The target is a helix-turn-helix transcriptional regulator from Actinomycetes.

Target sequence: MDVNPVPVRRGPRTSQAMLVPGGPAERIAILSPREREAVRLVAEGLSNAEITQRLVISPATAKAHVNRALRKCGCRDRAQLVILAYEGGLVKVGGRTG

Starting minibinder: DDDDDDDDDDDEEILENINSIARYILRAVRRGRKVSFGFGGSSSSSSSAIAIALAYFRRIARNHPRIAANIERRASILEELAAEARA

Modelled complex:
């Protein structure tokens, strides 16, 4: 069941809010596996350079994953993406100790 | 001797990311409003947003000891705001 997480093109609409169905967990579910992994690393505090090394990709590819995640999730910047990752359950506040 | 000295550029990028989050939260908290992150009607309380930012700052500080003191200074400001918001 390898369905594209991006919905079928309906037209050249510019509003990304129309493509994002709801809360943080649902927005994260739209992300591709690579985009989700990049977002998790962003929320864990890794720089773009550290993400490129961890995922074994180029710096340009790492930036592209983050930028696509911003667009898909309806986030305007990295700050909102970080908050989304925590509220969506990719990273837990203080729950990783142990 | 300058094999990875480009770390200073990464430090500036990371600090700017931290400042962006802090500035966004500070603006919302000082207005006495709940923090809205624009997730299609989703909103977090100021305390929840500050807790998330602190968790993020702590992870960055752990990974970037060269700028940890600067990050902790920002984190202390957010902690003071959280205490004031609860008072």
């Amino acid at each position: 069941m390898d369905v594209n997480p991006v919905p079928v093109r309906r037209g050249p609409r510019t509003s990304q809010a129309m493509l994002v169905p709801g809360g943080p967990a649902e927005r994260i579910a739209i992300l591709s596996p690579r985009e989700r992994e990049a977002v998790r690393l962003v929320a864990e505090g890794l720089s773009n350079a550290e993400i490129t090394q961890r995922l074994v990709i180029s710096p340009a590819t790492a930036k592209a994953h983050v930028n696509r995640a911003l667009r898909k999730c309806g986030c305007r910047d990295r700050a909102q993406l970080v908050i989304l990752a925590y509220e969506g359950g990719l990273v837990k506040v203080g729950g990783r100790t142990g | 001797d300058d094999d990875d000295d480009d770390d200073d550029d990464d430090d500036e990028e990371i600090l700017e990311n931290i400042n962006s989050i802090a500035r966004y939260i500070l603006r919302a908290v000082r207005r006495g409003r709940k923090v809205s992150f624009g997730f299609g009607g989703s909103s977090s309380s100021s305390s929840s947003a500050i807790a998330i930012a602190l968790a993020y700052f702590r992870r960055i500080a752990r990974n970037h000891p060269r700028i940890a003191a600067n990050i902790e200074r920002r984190a202390s400001i957010l902690e003071e705001l959280a205490a004031e918001a609860r008072a």

Every structure and every effect on binding described here is computed, not measured.

What happens when the binder's glycine 38, a loop residue that only grazes the target's Arg27 and Gly74, changes to proline?

Prediction: The calculation has no real preference, so the starting design remains the incumbent, the best so far. Pro38 rests against the target's Gln80, and the binder's Tyr24 gains a hydrogen bond to that same residue, with no evident benefit.

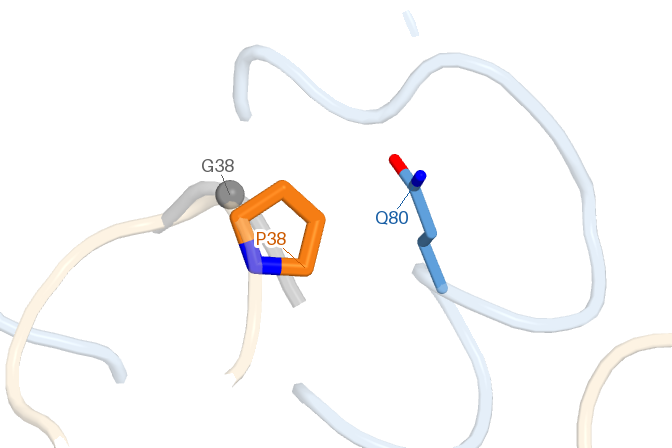
Glycine 38 to proline beside the target's Gln80, with the old side chain in gray, the new one in orange and target residues in blue. These views use one predicted model apiece and draw its polar contacts as dashes; only those that persist from model to model count as bonds in the text.

How does the binder fare with serine 20 to glutamine in helix 1 and asparagine 63 to arginine in helix 2? Ser20 hardly reaches the target's Asp77 and Ala79, and Asn63 only brushes its Glu44, Gly45, Leu46 and Glu50.

Prediction: The pair is favored and becomes the incumbent. Gln20 hydrogen-bonds to Asp77 and packs against Ala79. Arg63 lies along Gly45 and Leu46 and forms a salt bridge with Glu50, despite the like charge of the target's Arg54 nearby. Longer side chains probably close gaps, though either change could be responsible.

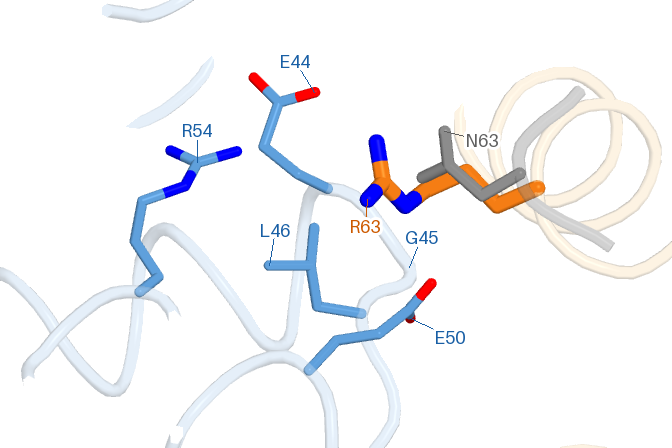
Asparagine 63 to arginine, with the target's Glu44, Gly45, Leu46, Glu50 and Arg54.

What about aspartate 10 to isoleucine, isoleucine 21 to tryptophan and phenylalanine 39 to tryptophan? On the target, Asp10 touches Ser47 and hydrogen-bonds to the Asn48 backbone, Ile21 meets Ala79, Val82 and Ile83, and Phe39 meets Arg27, Gln80, Ile83 and Leu84.

Prediction: The calculation disfavors this variant. Trp39 adds contact with Pro24 and a hydrogen bond to Glu87, but Ile10 cannot keep the bond to Asn48, and Trp21 leaves Ala79. The binder's Gln20 also loses its hold on Asp77 and Ala79, so the extra bulk may be displacing helix 1.

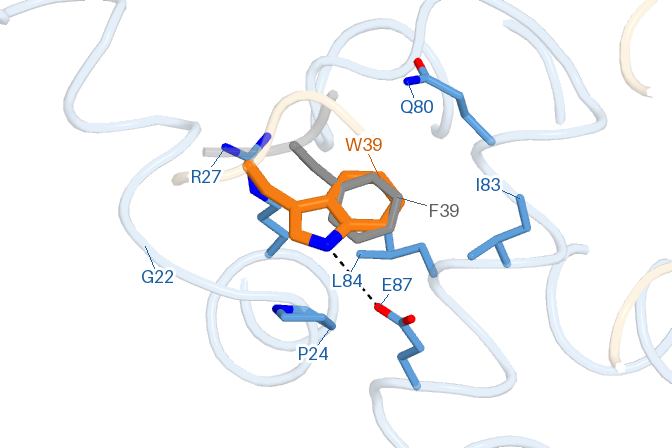
Phenylalanine 39 to tryptophan, with the target's Pro24, Arg27, Gln80, Ile83, Leu84 and Glu87.

What comes of phenylalanine 37 to leucine together with isoleucine 52 to leucine? The binder's Phe37 packs against the target's Ile83 and bonds to Gln80 through its backbone, while Ile52, in helix 2, sits against Ile83, Tyr86, Glu87 and Val93.

Prediction: This variant is strongly disfavored, and no reliable bound arrangement emerges. Both changes preserve hydrophobic character, which suggests that shape matters around Ile83, at one position or both.

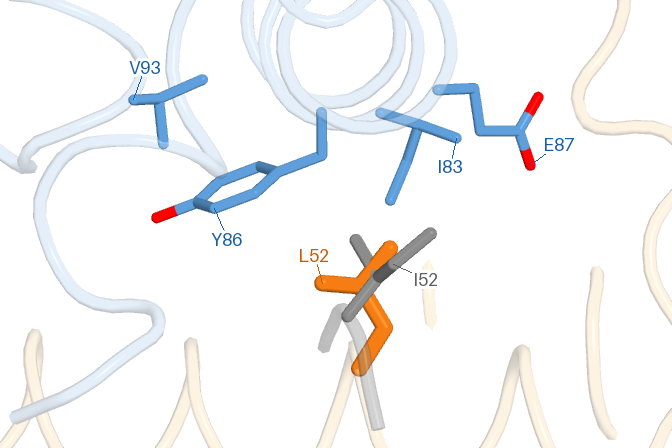
Isoleucine 52 to leucine, with the target's Ile83, Tyr86, Glu87 and Val93.

What does arginine 59 to isoleucine do alone? This helix 2 arginine lies against the target's Glu44 and hydrogen-bonds to Tyr86 and the backbone of Lys92 and Gly95.

Prediction: The change is disfavored. Ile59 retains only the packing on Glu44, and the binder's Arg63 loses its salt bridge to Glu50. Arginine's reach and hydrogen-bond donors appear to matter here, and isoleucine offers neither.

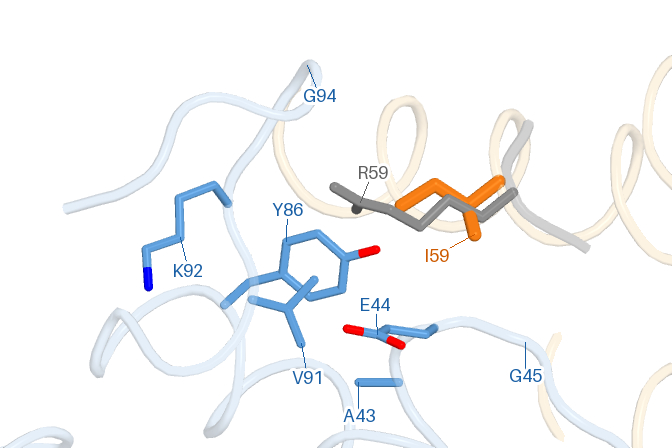
Arginine 59 to isoleucine, with the target's Glu44, Tyr86, Val91 and Lys92.

How do isoleucine 14 to glycine, glycine 38 to alanine and isoleucine 52 to arginine work together? Ile14 leans on the target's Ser47, Gly38 skims Gly74 and Gln80, and Ile52 occupies the patch around Ile83 and Tyr86.

Prediction: The calculation strongly disfavors the set and cannot place the binder with confidence. Glycine tends to destabilize helices, and arginine brings a charge onto a largely hydrophobic patch. Either is a plausible cause.

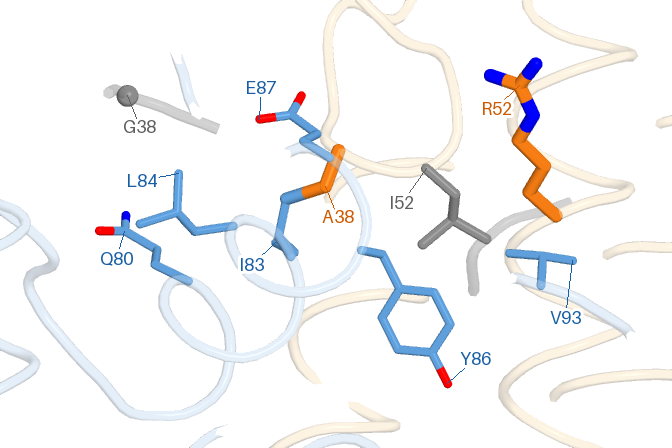
Isoleucine 52 to arginine and glycine 38 to alanine, with the target's Gln80, Ile83, Tyr86, Glu87 and Val93.

What follows from asparagine 17 to aspartate, phenylalanine 39 to methionine, serine 44 to isoleucine and serine 48 to arginine? Asn17 touches the target's Arg78 and bonds to the Ala79 backbone. Phe39 covers Arg27, Gln80, Ile83 and Leu84, Ser44 hydrogen-bonds to Glu87, and Ser48 has no lasting contact.

Prediction: Favored by the calculation, this variant takes over as incumbent. Asp17 forms a salt bridge with Arg78, and Arg48 forms one with Glu87. Ile44 packs against Ile83 and Glu87, Met39 bonds backbone to backbone with Gly74, and the binder's Phe37 spreads onto Pro24, Gln80 and Leu84. Matched charges and a repacked loop may together outweigh losses such as Gln20's bond to Asp77.

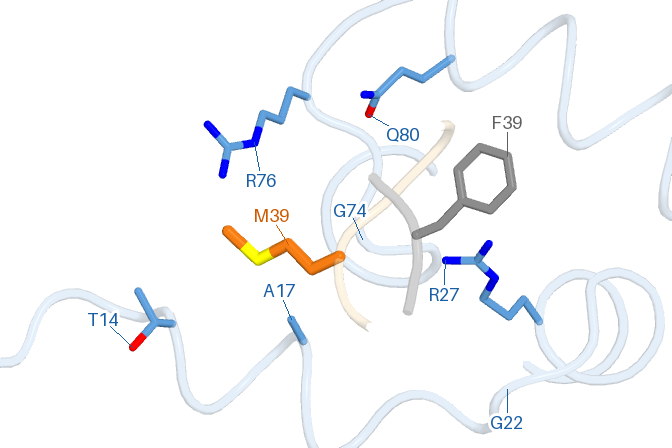
Phenylalanine 39 to methionine, with the target's Arg27, Gly74, Arg76 and Gln80.

What is the effect of isoleucine 21 to valine, where helix 1 meets the target's Ala79 and Val82?

Prediction: The calculation is essentially indifferent, and the incumbent stays. Val21 keeps Ala79 but no longer reaches Val82, so that contact seems to contribute little.

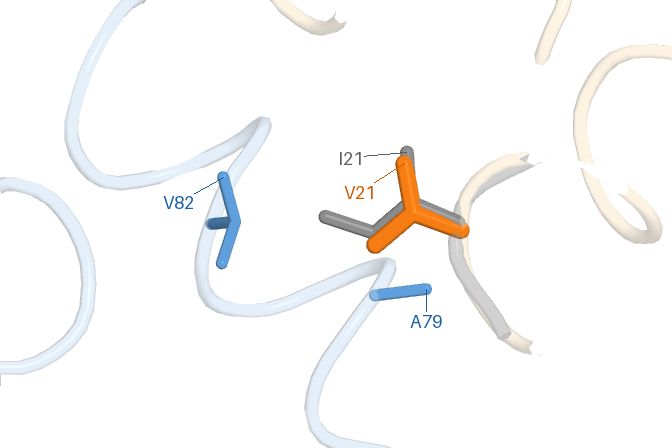
Isoleucine 21 to valine, with the target's Ala79 and Val82.

And glycine 38 to aspartate? In the incumbent, this glycine's backbone hydrogen-bonds to the target's Gln80.

Prediction: Aspartate is favored and is carried forward. It packs against the target's Arg27 and forms a salt bridge with it. Elsewhere, the binder's Tyr24 shifts from Gln80 to Asp77, and Met39 picks up Arg76. The charge pair is the likeliest explanation, since uncharged proline brought no gain here.

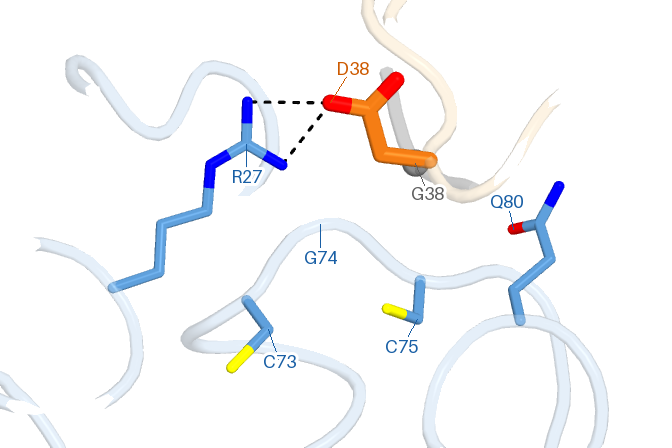
Glycine 38 to aspartate, with the target's Arg27, Cys73, Gly74, Cys75 and Gln80.

How does the calculation treat glutamate 13 to aspartate, isoleucine 21 to methionine, phenylalanine 37 to histidine and arginine 63 to leucine? On the target, Glu13 hydrogen-bonds to Asn48, Ile21 touches Ala79 and Val82, Phe37 covers Pro24, Ile83 and Leu84, and Arg63 lies on Gly45 and Leu46.

Prediction: It disfavors the combination. Met21 adds Ile83 and Leu63 keeps the old packing, but the shorter Asp13 loses steady contact and the more polar His37 holds only Ile83. Those losses may explain the decline.

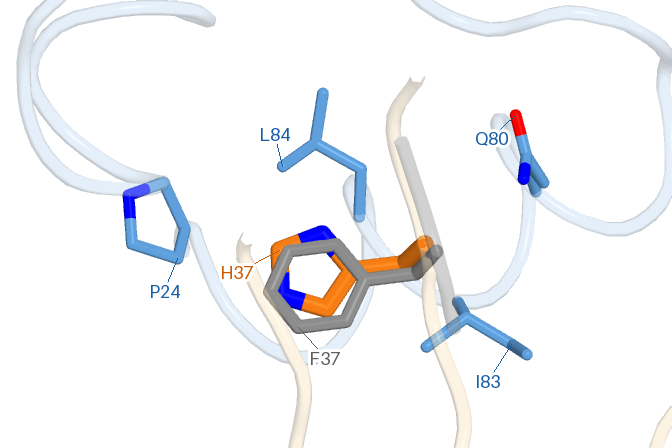
Phenylalanine 37 to histidine, with the target's Pro24, Gln80, Ile83 and Leu84.

What about phenylalanine 37 to leucine, with asparagine 70 to arginine and glutamate 84 to arginine in helix 3? Only Phe37 steadily touches the target, at Pro24, Ile83 and Leu84.

Prediction: The variant is disfavored. Leu37 keeps Ile83 and Leu84 but misses Pro24, and neither arginine engages the target. Losing the broad aromatic ring is the most direct explanation, although the added positive charge could act indirectly.

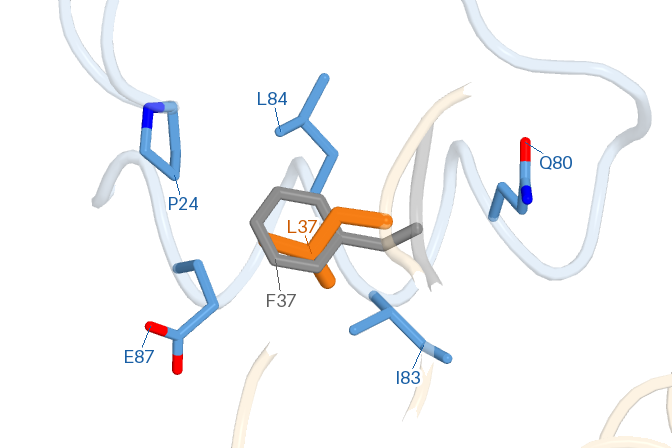
Phenylalanine 37 to leucine, with the target's Pro24, Gln80, Ile83, Leu84 and Glu87.

Where do isoleucine 21 to valine, isoleucine 44 to leucine, arginine 48 to methionine and isoleucine 52 to threonine lead? Ile21 touches the target's Ala79 and Val82, Ile44 its Ile83 and Glu87. Arg48 pairs with Glu87, and Ile52 spans Ile83, Tyr86, Glu87 and Val93.

Prediction: The result is heavily disfavored. Met48 loses the salt bridge, and neither Leu44 nor Thr52 reaches Ile83, though Thr52 keeps Tyr86 and hydrogen-bonds to Glu87. Val21 holds only Ala79 but was neutral alone, so suspicion falls on the other changes.

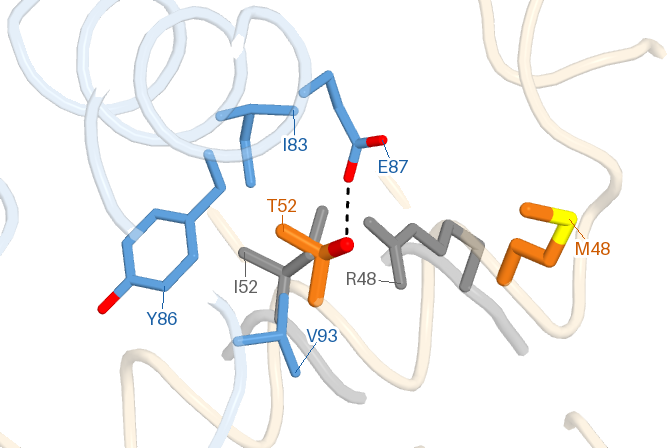
Isoleucine 52 to threonine and arginine 48 to methionine, with the target's Ile83, Tyr86, Glu87 and Val93.

What happens with aspartate 38 to proline, arginine 59 to isoleucine and glutamate 72 to arginine? Asp38 pairs with the target's Arg27. Arg59 touches its Glu44 and Val91 and bonds to Tyr86 and Lys92, while Glu72 has no steady partner.

Prediction: The calculation comes down strongly against it. Pro38 touches Arg76 and Gln80, Ile59 keeps only Glu44, and Arg72 makes no lasting contact. Polar anchors disappear from both the loop and helix 2, which probably accounts for the drop.

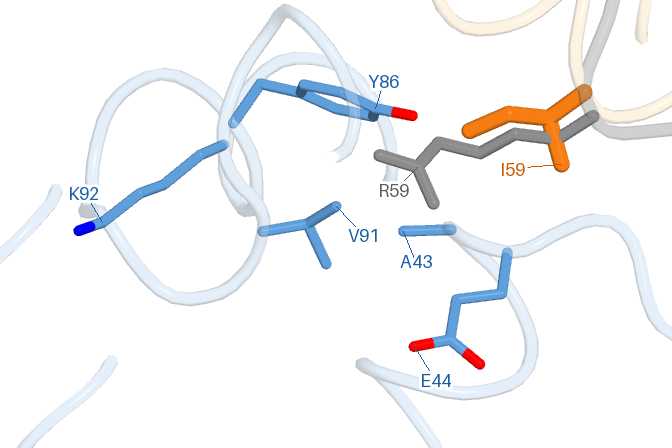
Arginine 59 to isoleucine, with the target's Ala43, Glu44, Tyr86, Val91 and Lys92.

What does aspartate 38 to proline do by itself, at the site of the salt bridge to the target's Arg27?

Prediction: It is strongly disfavored. Pro38 settles against Gly74, Cys75 and Gln80, and the binder's Tyr24 loses Asp77 and Ala79. Proline was as acceptable as glycine earlier, so the cost probably comes mainly from removing aspartate.

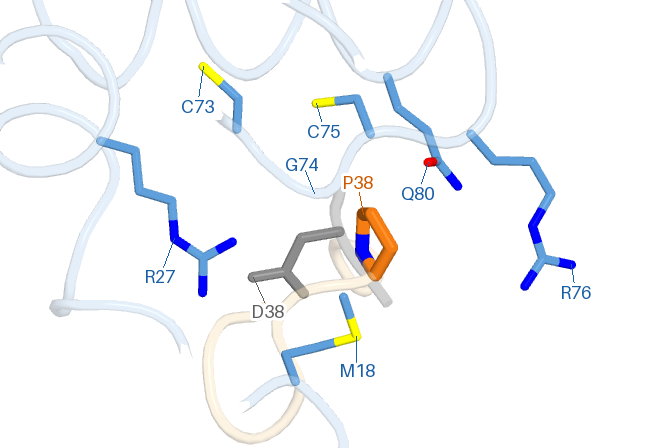
Aspartate 38 to proline, with the target's Arg27, Gly74, Cys75, Arg76 and Gln80.

How about valine 35 to alanine, serine 42 to glutamate, arginine 48 to asparagine and alanine 55 to glutamine? On the target, Val35 grazes Ile83, Ser42 hydrogen-bonds to Arg27, Arg48 pairs with Glu87, and Ala55 touches Val93.

Prediction: This set is disfavored by a wide margin. Ala35 loses contact, Glu42 lies against Gly23 instead of pairing with Arg27, and Asn48 offers Glu87 only a hydrogen bond. Gln55 keeps Val93, but the binder's Phe37 slips off Pro24 and Leu84. A disturbed loop and the lost charge pair may both contribute.

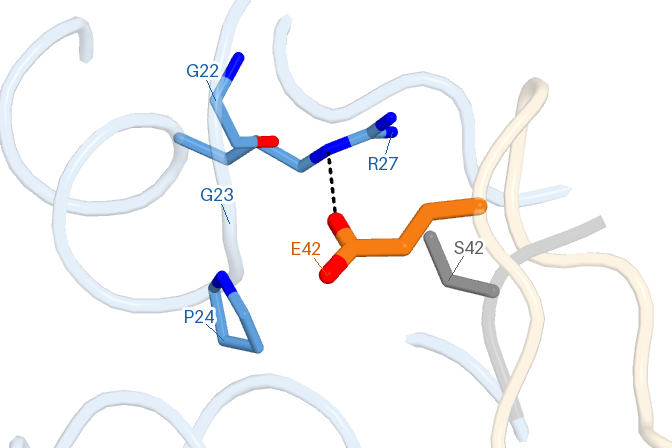
Serine 42 to glutamate, with the target's Gly22, Gly23, Pro24 and Arg27.

What results from aspartate 2 to glycine, aspartate 10 to asparagine and isoleucine 21 to leucine? Asp2 has no steady contact, Asp10 rests on the target's Ser47, and Ile21 on its Ala79 and Val82.

Prediction: The calculation favors this variant, making it the incumbent. Asn10 hydrogen-bonds to Ser47 and Glu50, Leu21 trades Val82 for Ile83, and Gly2 remains unengaged. A neutral amide plausibly suits the acidic Glu50 better than aspartate does, but its share of the gain is not isolated.

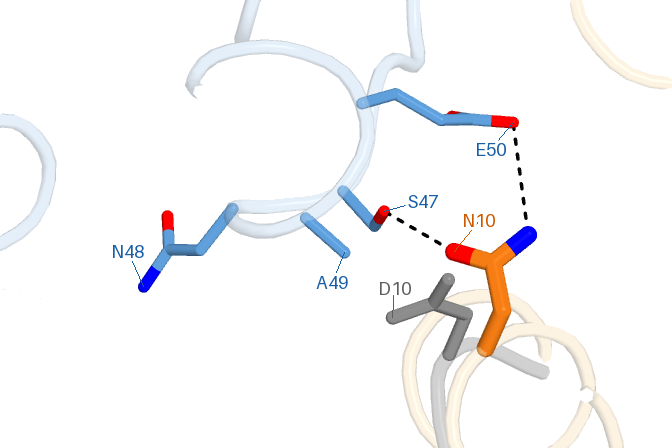
Aspartate 10 to asparagine, with the target's Ser47, Asn48, Ala49 and Glu50.

How do phenylalanine 37 to leucine, aspartate 38 to proline and arginine 86 to alanine fare? Phe37 covers the target's Pro24, Ile83 and Leu84, Asp38 pairs with its Arg27, and Arg86 has no steady contact.

Prediction: Together they are disfavored. Leu37 holds only Ile83, and Ala86 remains free. Pro38 touches Gly74, Cys75 and Gln80 and bonds to Arg27 through its backbone, which apparently cannot make up for the lost salt bridge and aromatic packing.

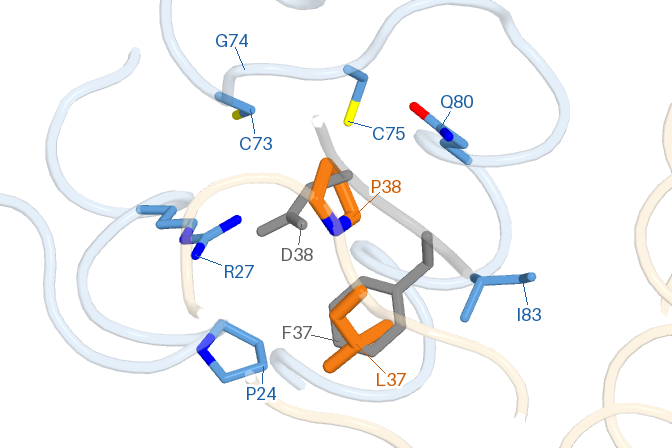
Aspartate 38 to proline and phenylalanine 37 to leucine, with the target's Pro24, Arg27, Gly74, Gln80 and Ile83.

What if aspartate 38 to proline comes with isoleucine 60 to valine and glutamate 80 to arginine? Asp38 pairs with the target's Arg27, Ile60 sits on its Gly45, and Glu80 has no steady partner.

Prediction: The calculation disfavors the variant. Pro38 touches just Gln80, the shorter Val60 scarcely reaches Gly45, and Arg80 finds no partner. The missing salt bridge could be enough to explain this, so valine's own effect is unclear.

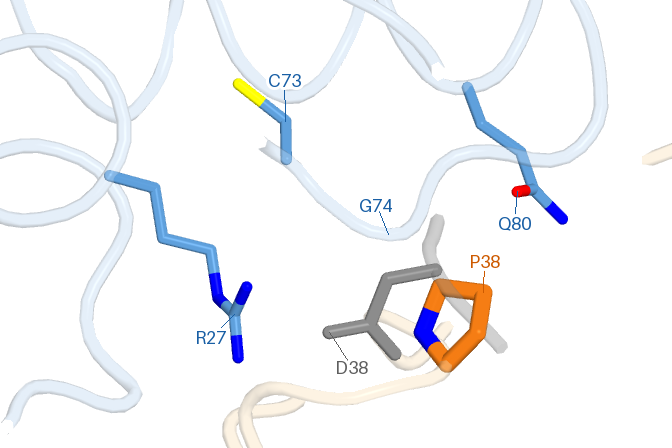
Aspartate 38 to proline, with the target's Arg27, Cys73, Gly74 and Gln80.

What does aspartate 38 to proline do alone in the present incumbent, where Asp38 still pairs with the target's Arg27?

Prediction: It is disfavored, though less sharply than in the previous incumbent. Pro38 rests on Gln80, and the binder's Met39 loses Gly74 and Arg76. Aspartate may help position the neighboring loop as well as supplying a charge.

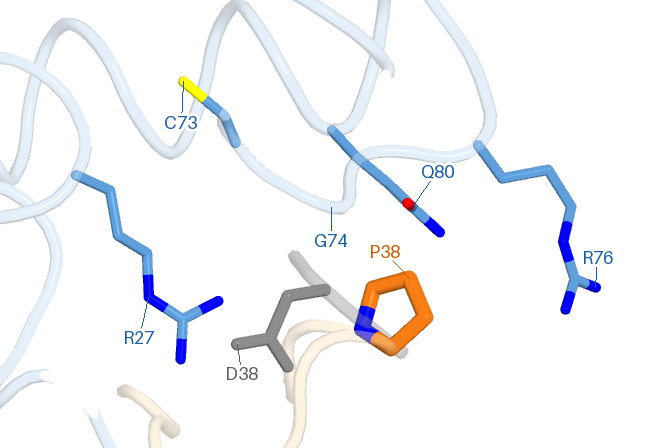
Aspartate 38 to proline, with the target's Arg27, Cys73, Gly74, Arg76 and Gln80.

The best design overall is strongly favored over the start and has a confidently predicted interface. It carries Gly2, Asn10, Asp17, Gln20, Leu21, Asp38, Met39, Ile44, Arg48 and Arg63.

Final sequence: DGDDDDDDDNDEEILEDINQLARYILRAVRRGRKVSFDMGGSSISSSRAIAIALAYFRRIARRHPRIAANIERRASILEELAAEARA

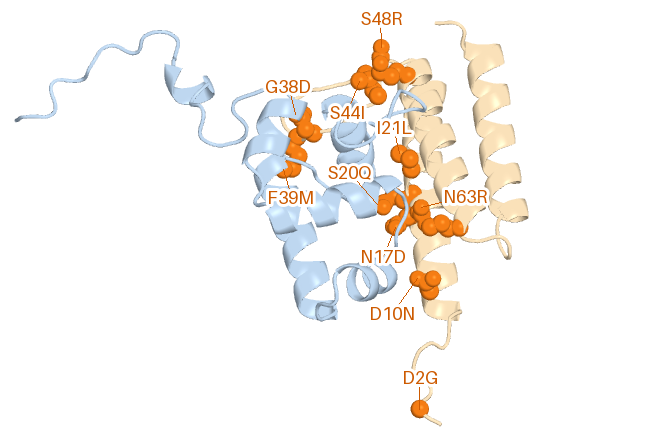
The whole final complex, with the target in pale blue, the binder in pale orange and side chains that differ from the start as orange spheres.

The predictions favor a hydrophobic core around the target's Ile83, supplied by the binder's aromatic Phe37 and aliphatic Leu21, Ile44 and Ile52, with Tyr56 covering the target's Val82 and Tyr86. Position 21 has some latitude. Every variant replacing Phe37 or Ile52 is disfavored, although neither was changed alone.

Around that core, they favor polar side chains matched to the target. The clearest evidence is for an acid at binder position 38, facing Arg27, and a long hydrogen-bond donor, arginine, at 59, reaching Tyr86 and the Lys92 backbone. Grouped changes also support Asp17 against the target's Arg78, Arg48 against its Glu87, Asn10 by its Ser47 and Glu50, and longer side chains at 20 and 63. The calculations argue against trading those charged anchors for uncharged residues or thinning the packing around Ile83, even with substitutions that look conservative.